Researcher: The target is a bacterial translation initiation factor IF-2 N-terminal domain-containing protein, with this sequence: AKRDDAAEAMGEETTEDNKLQVTEFVTVSELANLMDVSFADVIDKCMNLGIMVSINQRLDAEVIELVASEYGFEVEFIGLEDAEEMEEE

The starting nanobody, numbered sequentially, is: QVKLEESGGGLVQAGGSLRLSCAASGSTVSDYDMGWFRQAPGKEREFVADIIEDSDETYYADSVKGRFTIYRDNYKNTVYLQMNSLKPEDTAVYYCNAMDADTYENYWGQGTQVTVSS

Backbone model:
């Protein structure tokens, strides 16, 4: 239920505007697009973490979180069913 | 399993050109996403270019786009990096990388030094 607006009642100045809602199937290029950065930056970040990736490679959840956090995003993983429910309004 | 050997590096004046070669043995380059990376002294390794295994699409870092060209010759089992309009900031050790398009196992060469003098 959508409910109540605890943020409004207790700390309305706190928001989570930097959330990325992704499935576990996101690729390097898709993640780069979602974060509005170049894919080369994502590849470089992964490589500096010791992880070699290609532009079309699906990323492990841990890698997605590590890379996204470097750009200030929090990651929320959703399933395909959850994604469909969100699109329905 | 695949072994990569880079060659073609050297000393060149700014504005000059070099062509790097990455010869593969033990496997066929057409089975891999092939790429070039570089590491300048005191810096982290960075992406330069790659060529995608099944589409031959190529991608470049912004700093080299328009000056560098990656291509492969499947007959010679070799990937090339043509570097034109070289600048002193292109000075680095250049590494070839092969990544299996299905398993994402990857392999590195030993690197070849490119030095661009002003």

Modeller: Every structure and outcome here is computed, and none comes from a binding measurement.

Researcher: What does D50A/N97L do in the first round?

Modeller: Its predicted effect is negative. Binder Asp50 in CDR2 only grazes target Ile55, and Asn97 in CDR3 grazes target Met52, yet with both made nonpolar no reliable pose emerges. The starting design remains the parent, the one the next round builds on.

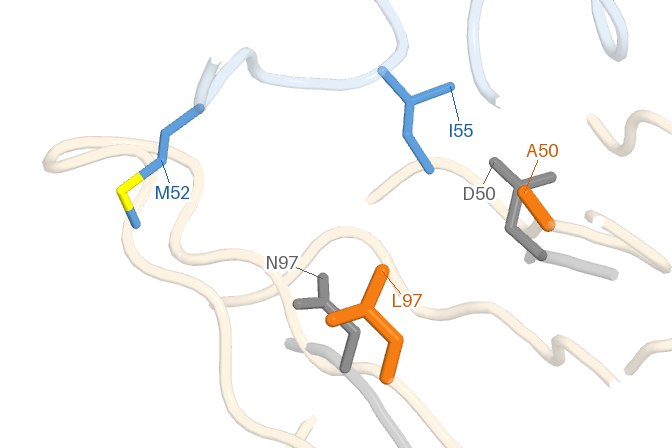
D50A/N97L near target Met52 and Ile55, with old side chains gray, new ones orange and target residues blue. The close-ups each come from a single predicted structure, whose polar contacts are dashed; the text counts only contacts that most of the models share.

Researcher: What about D33N/M99R?

Modeller: It is predicted to boost binding and becomes the parent. In CDR1, Asn33 keeps the aspartate's hydrogen bond to target Ser54 and adds packing there. In CDR3, Arg99 lies against target Met52 and Val53 as methionine did, but now hydrogen-bonds to Ser54 and the Val53 backbone. A long chain with a polar tip plausibly suits this mixed loop, though the replacements share the credit. Binder Tyr104 also gains contact with target Ile51 and Asp60.

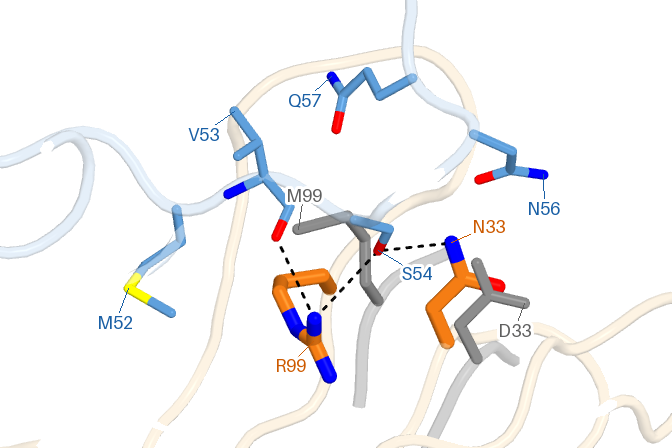
D33N/M99R with target Met52, Val53, Ser54, Asn56 and Gln57.

Researcher: And N33G/N97H?

Modeller: That is far inferior by the score, with no dependable pose. Glycine removes the side chain that bonds to target Ser54, while histidine puts a ring near target Met52. Either could be responsible.

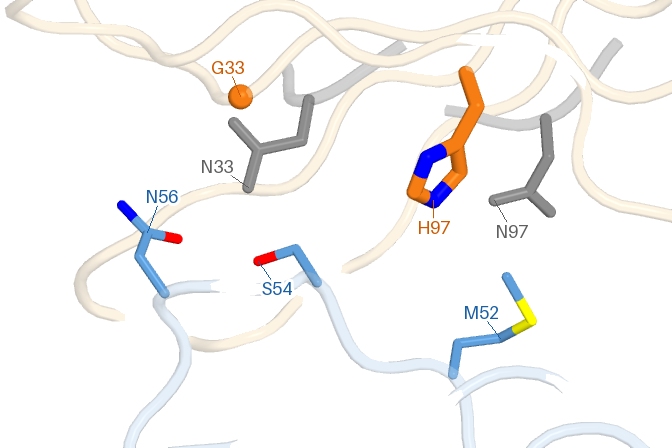
N33G/N97H beside target Met52, Ser54 and Asn56.

Researcher: How does R99N/T103S fare?

Modeller: It is predicted to diminish binding. Asn99 hydrogen-bonds to target Ser54 and the Met52 backbone but lacks arginine's packing, perhaps being too short. The backbone hydrogen bond from binder residue 103 to target Gln57 also goes, although binder Ala101 gains one.

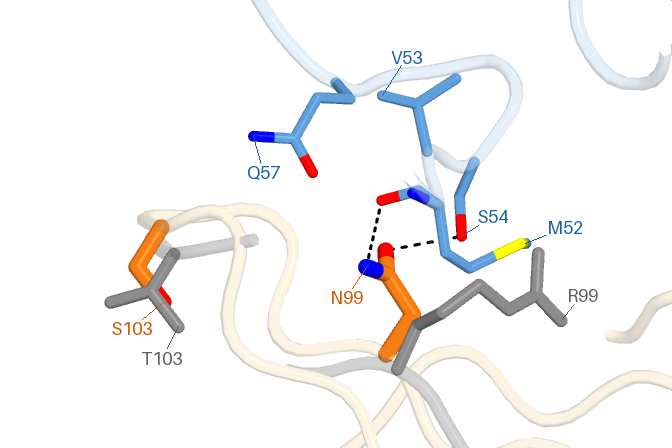
R99N/T103S with target Met52, Val53, Ser54 and Gln57.

Researcher: What comes of Y59P/D102Y?

Modeller: The predicted effect is positive, so this is the new parent. Pro59 in CDR2 rests on target Phe39 and Ile55 just as tyrosine did, and CDR3 position 102 makes no lasting contact before or after. The contacts don't explain the gain.

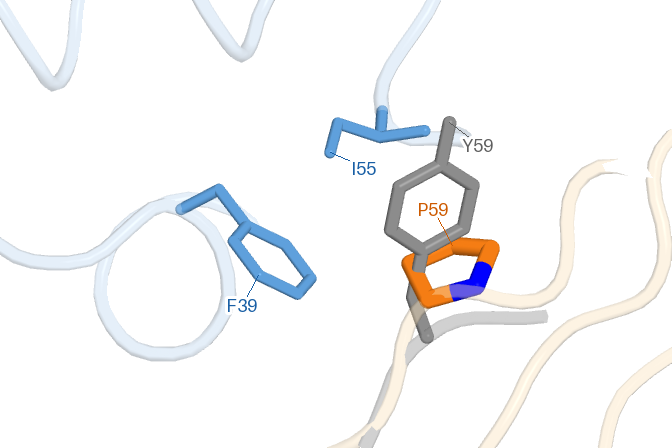
Y59P against target Phe39 and Ile55.

Researcher: And I52L?

Modeller: The predicted effect is about neutral, and the parent stays. Both side chains at this CDR2 position pack against target Ile55, with leucine also reaching target Asn56. Either hydrophobic shape seems to fit.

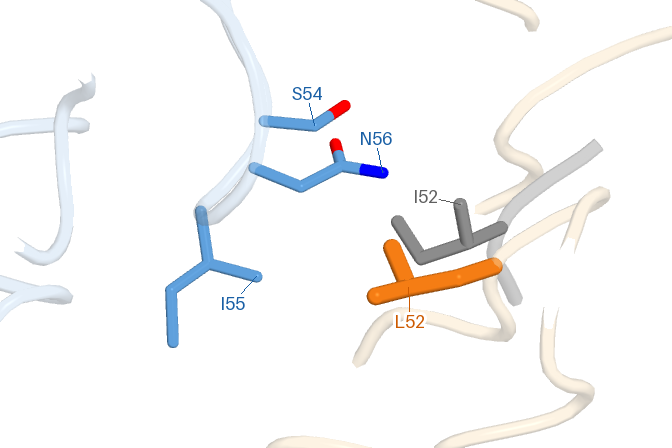
I52L near target Ser54, Ile55 and Asn56.

Researcher: What happens with N33Y/D100E?

Modeller: It is predicted to diminish binding greatly. Tyr33 spreads over target Ser54, Asn56 and Gln57, but binder positions 33 and 99 both lose their hydrogen bonds to Ser54, which binder Asp50 now engages. CDR3 position 100 just brushes Gln57 either way. The large ring may disrupt the polar network.

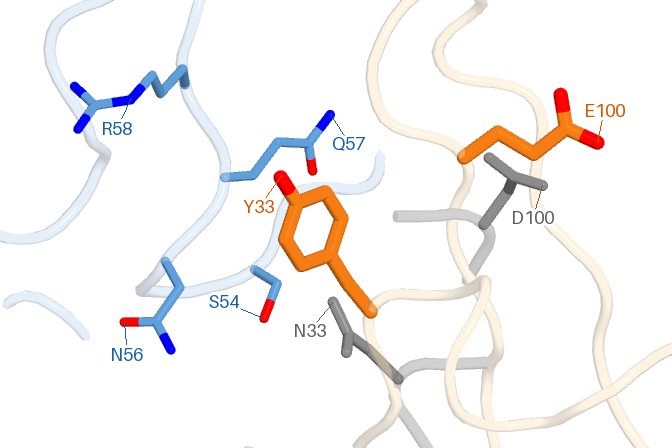
N33Y/D100E with target Ser54, Asn56, Gln57 and Arg58.

Researcher: What about R99G/Y104L?

Modeller: The predicted effect is strongly negative, and the pose is uncertain. Glycine gives up arginine's packing and hydrogen bonds. Leucine replaces a CDR3 tyrosine that lies against target Ile51, Val53 and Val63 and hydrogen-bonds to target Asp60. Their effects can't be separated.

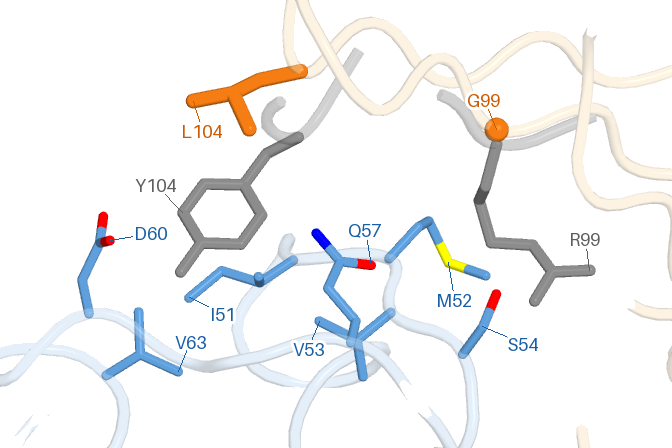
R99G/Y104L laid onto the parent's pose, with target Ile51, Met52, Val53, Ser54, Gln57, Asp60 and Val63.

Researcher: And N97E/D100L?

Modeller: By the score it is much inferior. Glu97 presses more closely on target Met52, Leu100 drops a faint contact with target Gln57, and binder Tyr104 leaves target Val63. A charge beside methionine may be costly, but these small shifts hardly explain the loss.

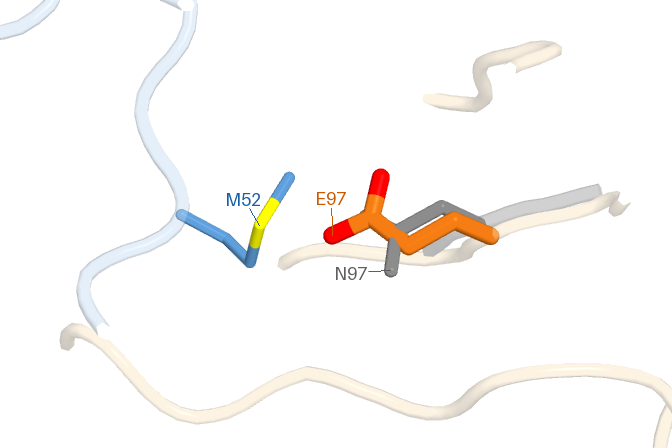
N97E beside target Met52.

Researcher: How does D50Q/D100H do?

Modeller: Its predicted effect is heavily negative, with no trustworthy pose. The two binder aspartates only skim target Ser54 and Gln57, respectively, so lost contacts are a poor explanation.

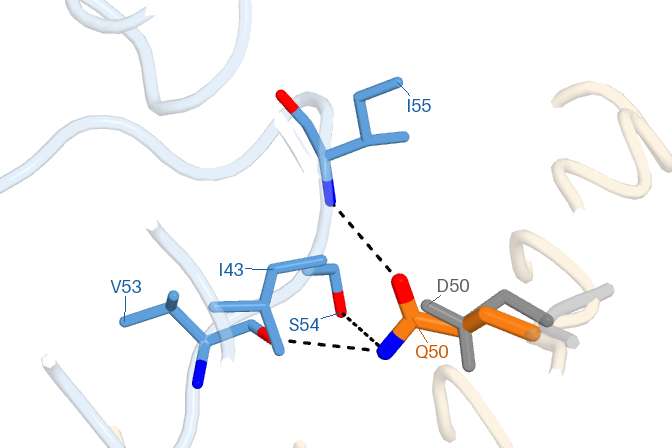
D50Q with target Ile43, Val53, Ser54 and Ile55.

Researcher: What does I52T/Y104F give?

Modeller: A design that is inferior by the score. The smaller, polar Thr52 scarcely reaches target Ile55. Phe104, lacking the hydroxyl, loses the hydrogen bonds to target Asp60 and nearly all of tyrosine's packing. Which change matters is unresolved.

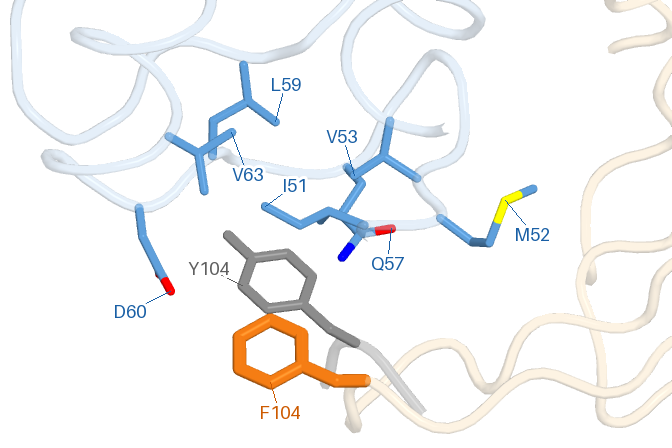
Y104F among target Ile51, Met52, Val53, Gln57, Leu59, Asp60 and Val63.

Researcher: And N97H/Y104R?

Modeller: It is predicted to diminish binding sharply. Arginine could in principle pair with target Asp60, but no credible pose appears. Both rounds containing binder His97 end this way, though neither isolates it.

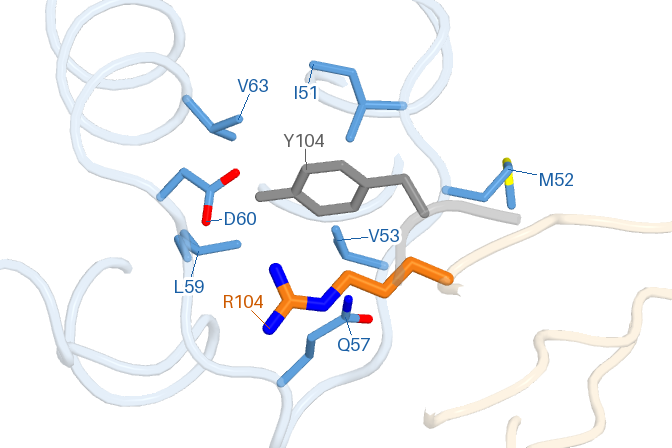
Y104R laid onto the parent's pose, with target Ile51, Met52, Val53, Gln57, Leu59, Asp60 and Val63.

Researcher: What about P59S/N97V?

Modeller: This is far inferior by the score and has no settled pose. Serine offers little nonpolar surface to target Phe39 and Ile55, and valine removes the binder's amide near target Met52. Both may contribute.

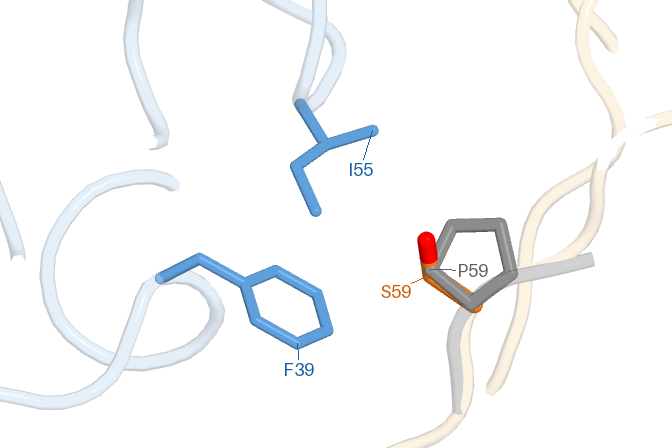
P59S laid onto the parent's pose, with target Phe39 and Ile55.

Researcher: And P59T/R99Y?

Modeller: The predicted effect is strongly negative, again without a reliable pose. Threonine brings a hydroxyl to the hydrophobic pair of target Phe39 and Ile55, and a stiff tyrosine may be unable to follow arginine's path along target Met52 to Ser54.

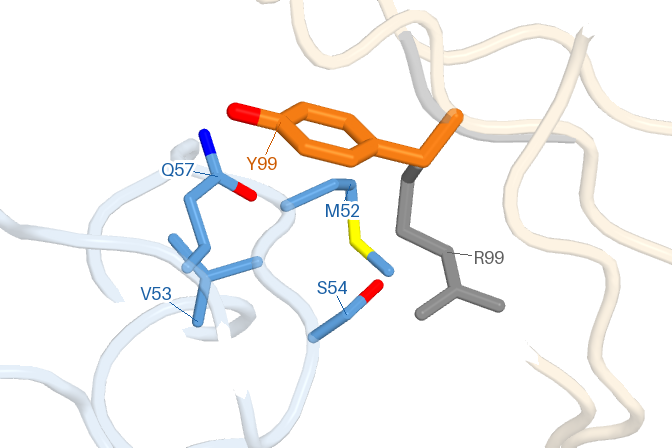
R99Y laid onto the parent's pose, with target Met52, Val53, Ser54 and Gln57.

Researcher: What does D50L do alone?

Modeller: It is predicted to diminish binding greatly, and the pose becomes uncertain. Binder Asp50 makes only glancing contact with target Ser54, so I infer that it matters indirectly, perhaps by organizing nearby polar side chains as leucine cannot.

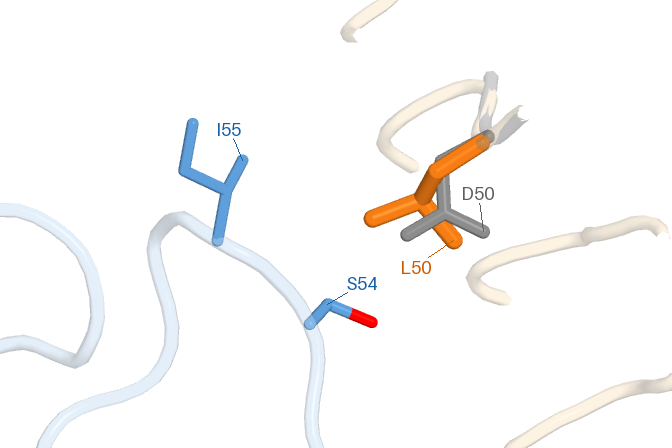
D50L laid onto the parent's pose, with target Ser54 and Ile55.

Researcher: How about R99N/Y104R?

Modeller: It is much inferior by the score. Arg104 forms a salt bridge with target Asp60 and a hydrogen bond to the target Arg58 backbone, in place of tyrosine's contacts. Asn99, however, leaves the target's Met52 to Ser54 stretch and bonds to Gln57. The salt bridge apparently cannot make up for the rearrangement.

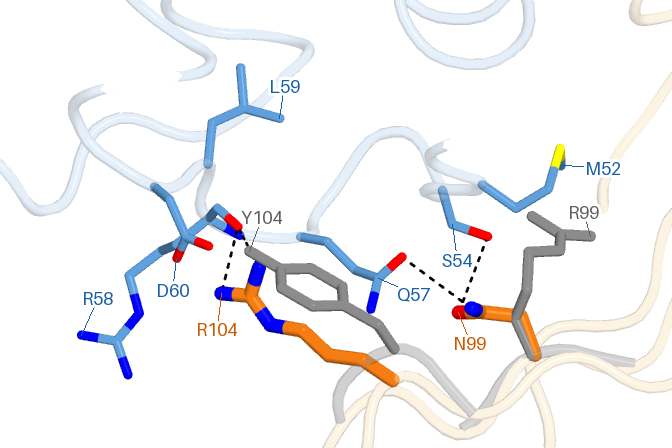
R99N/Y104R with the old binder laid onto the new pose, showing target Met52, Ser54, Gln57, Arg58, Leu59 and Asp60.

Researcher: And R99E?

Modeller: The predicted effect is severely negative, with no dependable pose. Glutamate reverses the charge facing an acidic target and cannot donate a hydrogen bond to the target Val53 backbone. This single replacement suggests that position 99 matters in its own right.

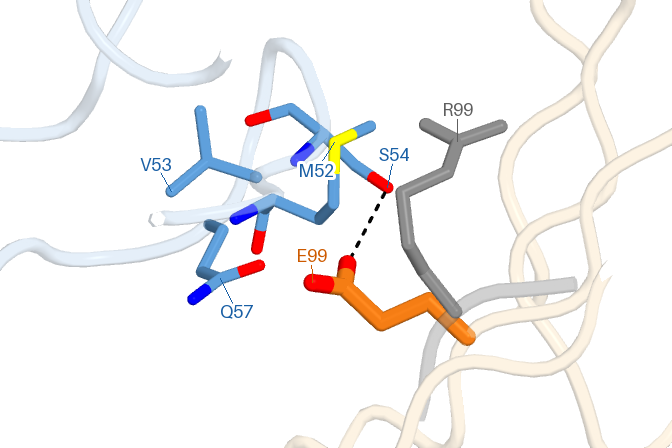
R99E near target Met52, Val53, Ser54 and Gln57.

Researcher: What happens with Y104D?

Modeller: It is superior by the score and becomes the parent. Asp104 has no lasting target contact, so tyrosine's packing and hydrogen bonds to target Asp60 vanish, as does the bond from binder Thr103 to target Gln57. The contacts don't account for the gain, but it suggests that earlier losses involving position 104 were not simply due to missing tyrosine contacts.

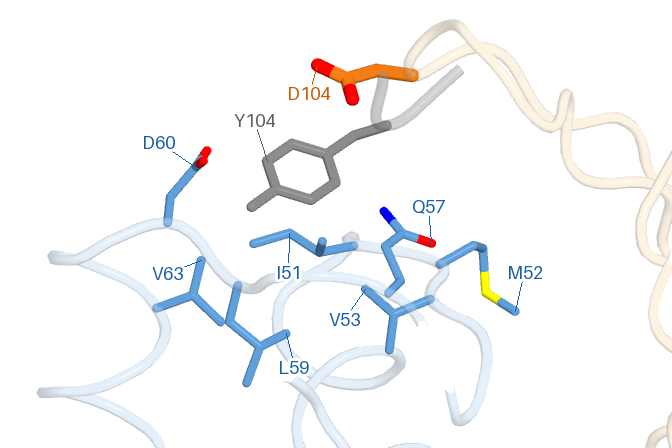
Y104D with target Ile51, Met52, Val53, Gln57, Leu59, Asp60 and Val63.

Researcher: And D50Q on this parent?

Modeller: It is predicted to diminish binding greatly, leaving no trustworthy pose. Glutamine is polar, but longer than aspartate and uncharged. Polarity alone therefore seems insufficient at this position beside target Ser54.

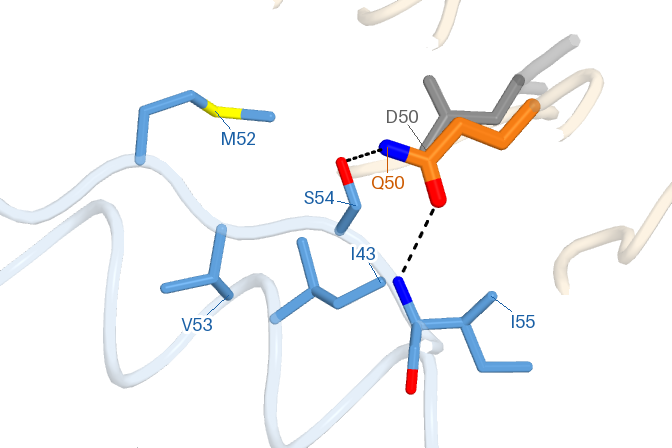
D50Q with target Ile43, Met52, Val53, Ser54 and Ile55.

Researcher: Which design is best overall?

Modeller: The one carrying D33N/Y59P/M99R/D102Y/Y104D. It is far superior to the start by the score, and its interface is predicted with confidence. Its sequence is: QVKLEESGGGLVQAGGSLRLSCAASGSTVSDYNMGWFRQAPGKEREFVADIIEDSDETPYADSVKGRFTIYRDNYKNTVYLQMNSLKPEDTAVYYCNARDAYTDENYWGQGTQVTVSS

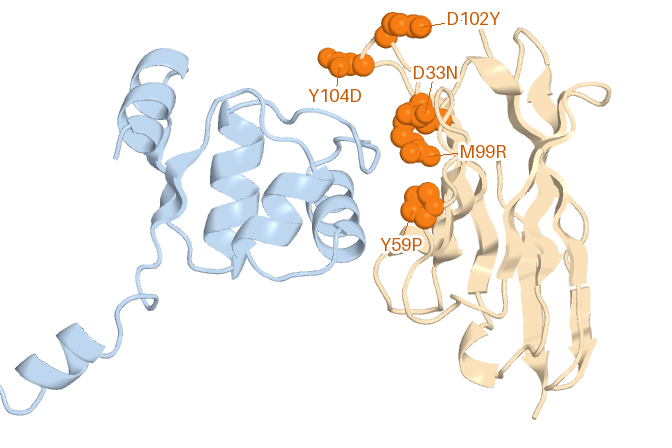
The final complex, with the target pale blue, the binder pale orange and side chains that differ from the start as orange spheres.

Researcher: What does this target want from a binder?

Modeller: The predictions favor hydrophobic cover for its helical face and the neighbouring Met52. Binder Phe37, Phe47 and Trp108, helped by Arg45 and Asn106, together cover target Phe39, Ala40, Ile43, Met47 and Met52, while binder Glu44 hydrogen-bonds to target Asn48. No round varies these positions, so their role is inferred from the pose.

Along the target's Met52 to Asn56 loop, the predictions favor a small hydrogen-bonding side chain at binder position 33 and a long one that both packs and donates hydrogen bonds at 99, as Asn33 and Arg99 do around target Ser54. Target Ile55 suits nonpolar partners, with isoleucine or leucine at binder 52 and proline or tyrosine at 59.

They also favor keeping binder Asp50 despite its slight contact, and probably Asn97, although that is only replaced in pairs. The choices to avoid are leucine or glutamine at 50, glutamate at 99 and, less certainly, small polar residues at 59 or a bulky ring at 33. Extra contacts from binder position 104 appear unnecessary, since the predictions prefer an aspartate that stays clear of the target.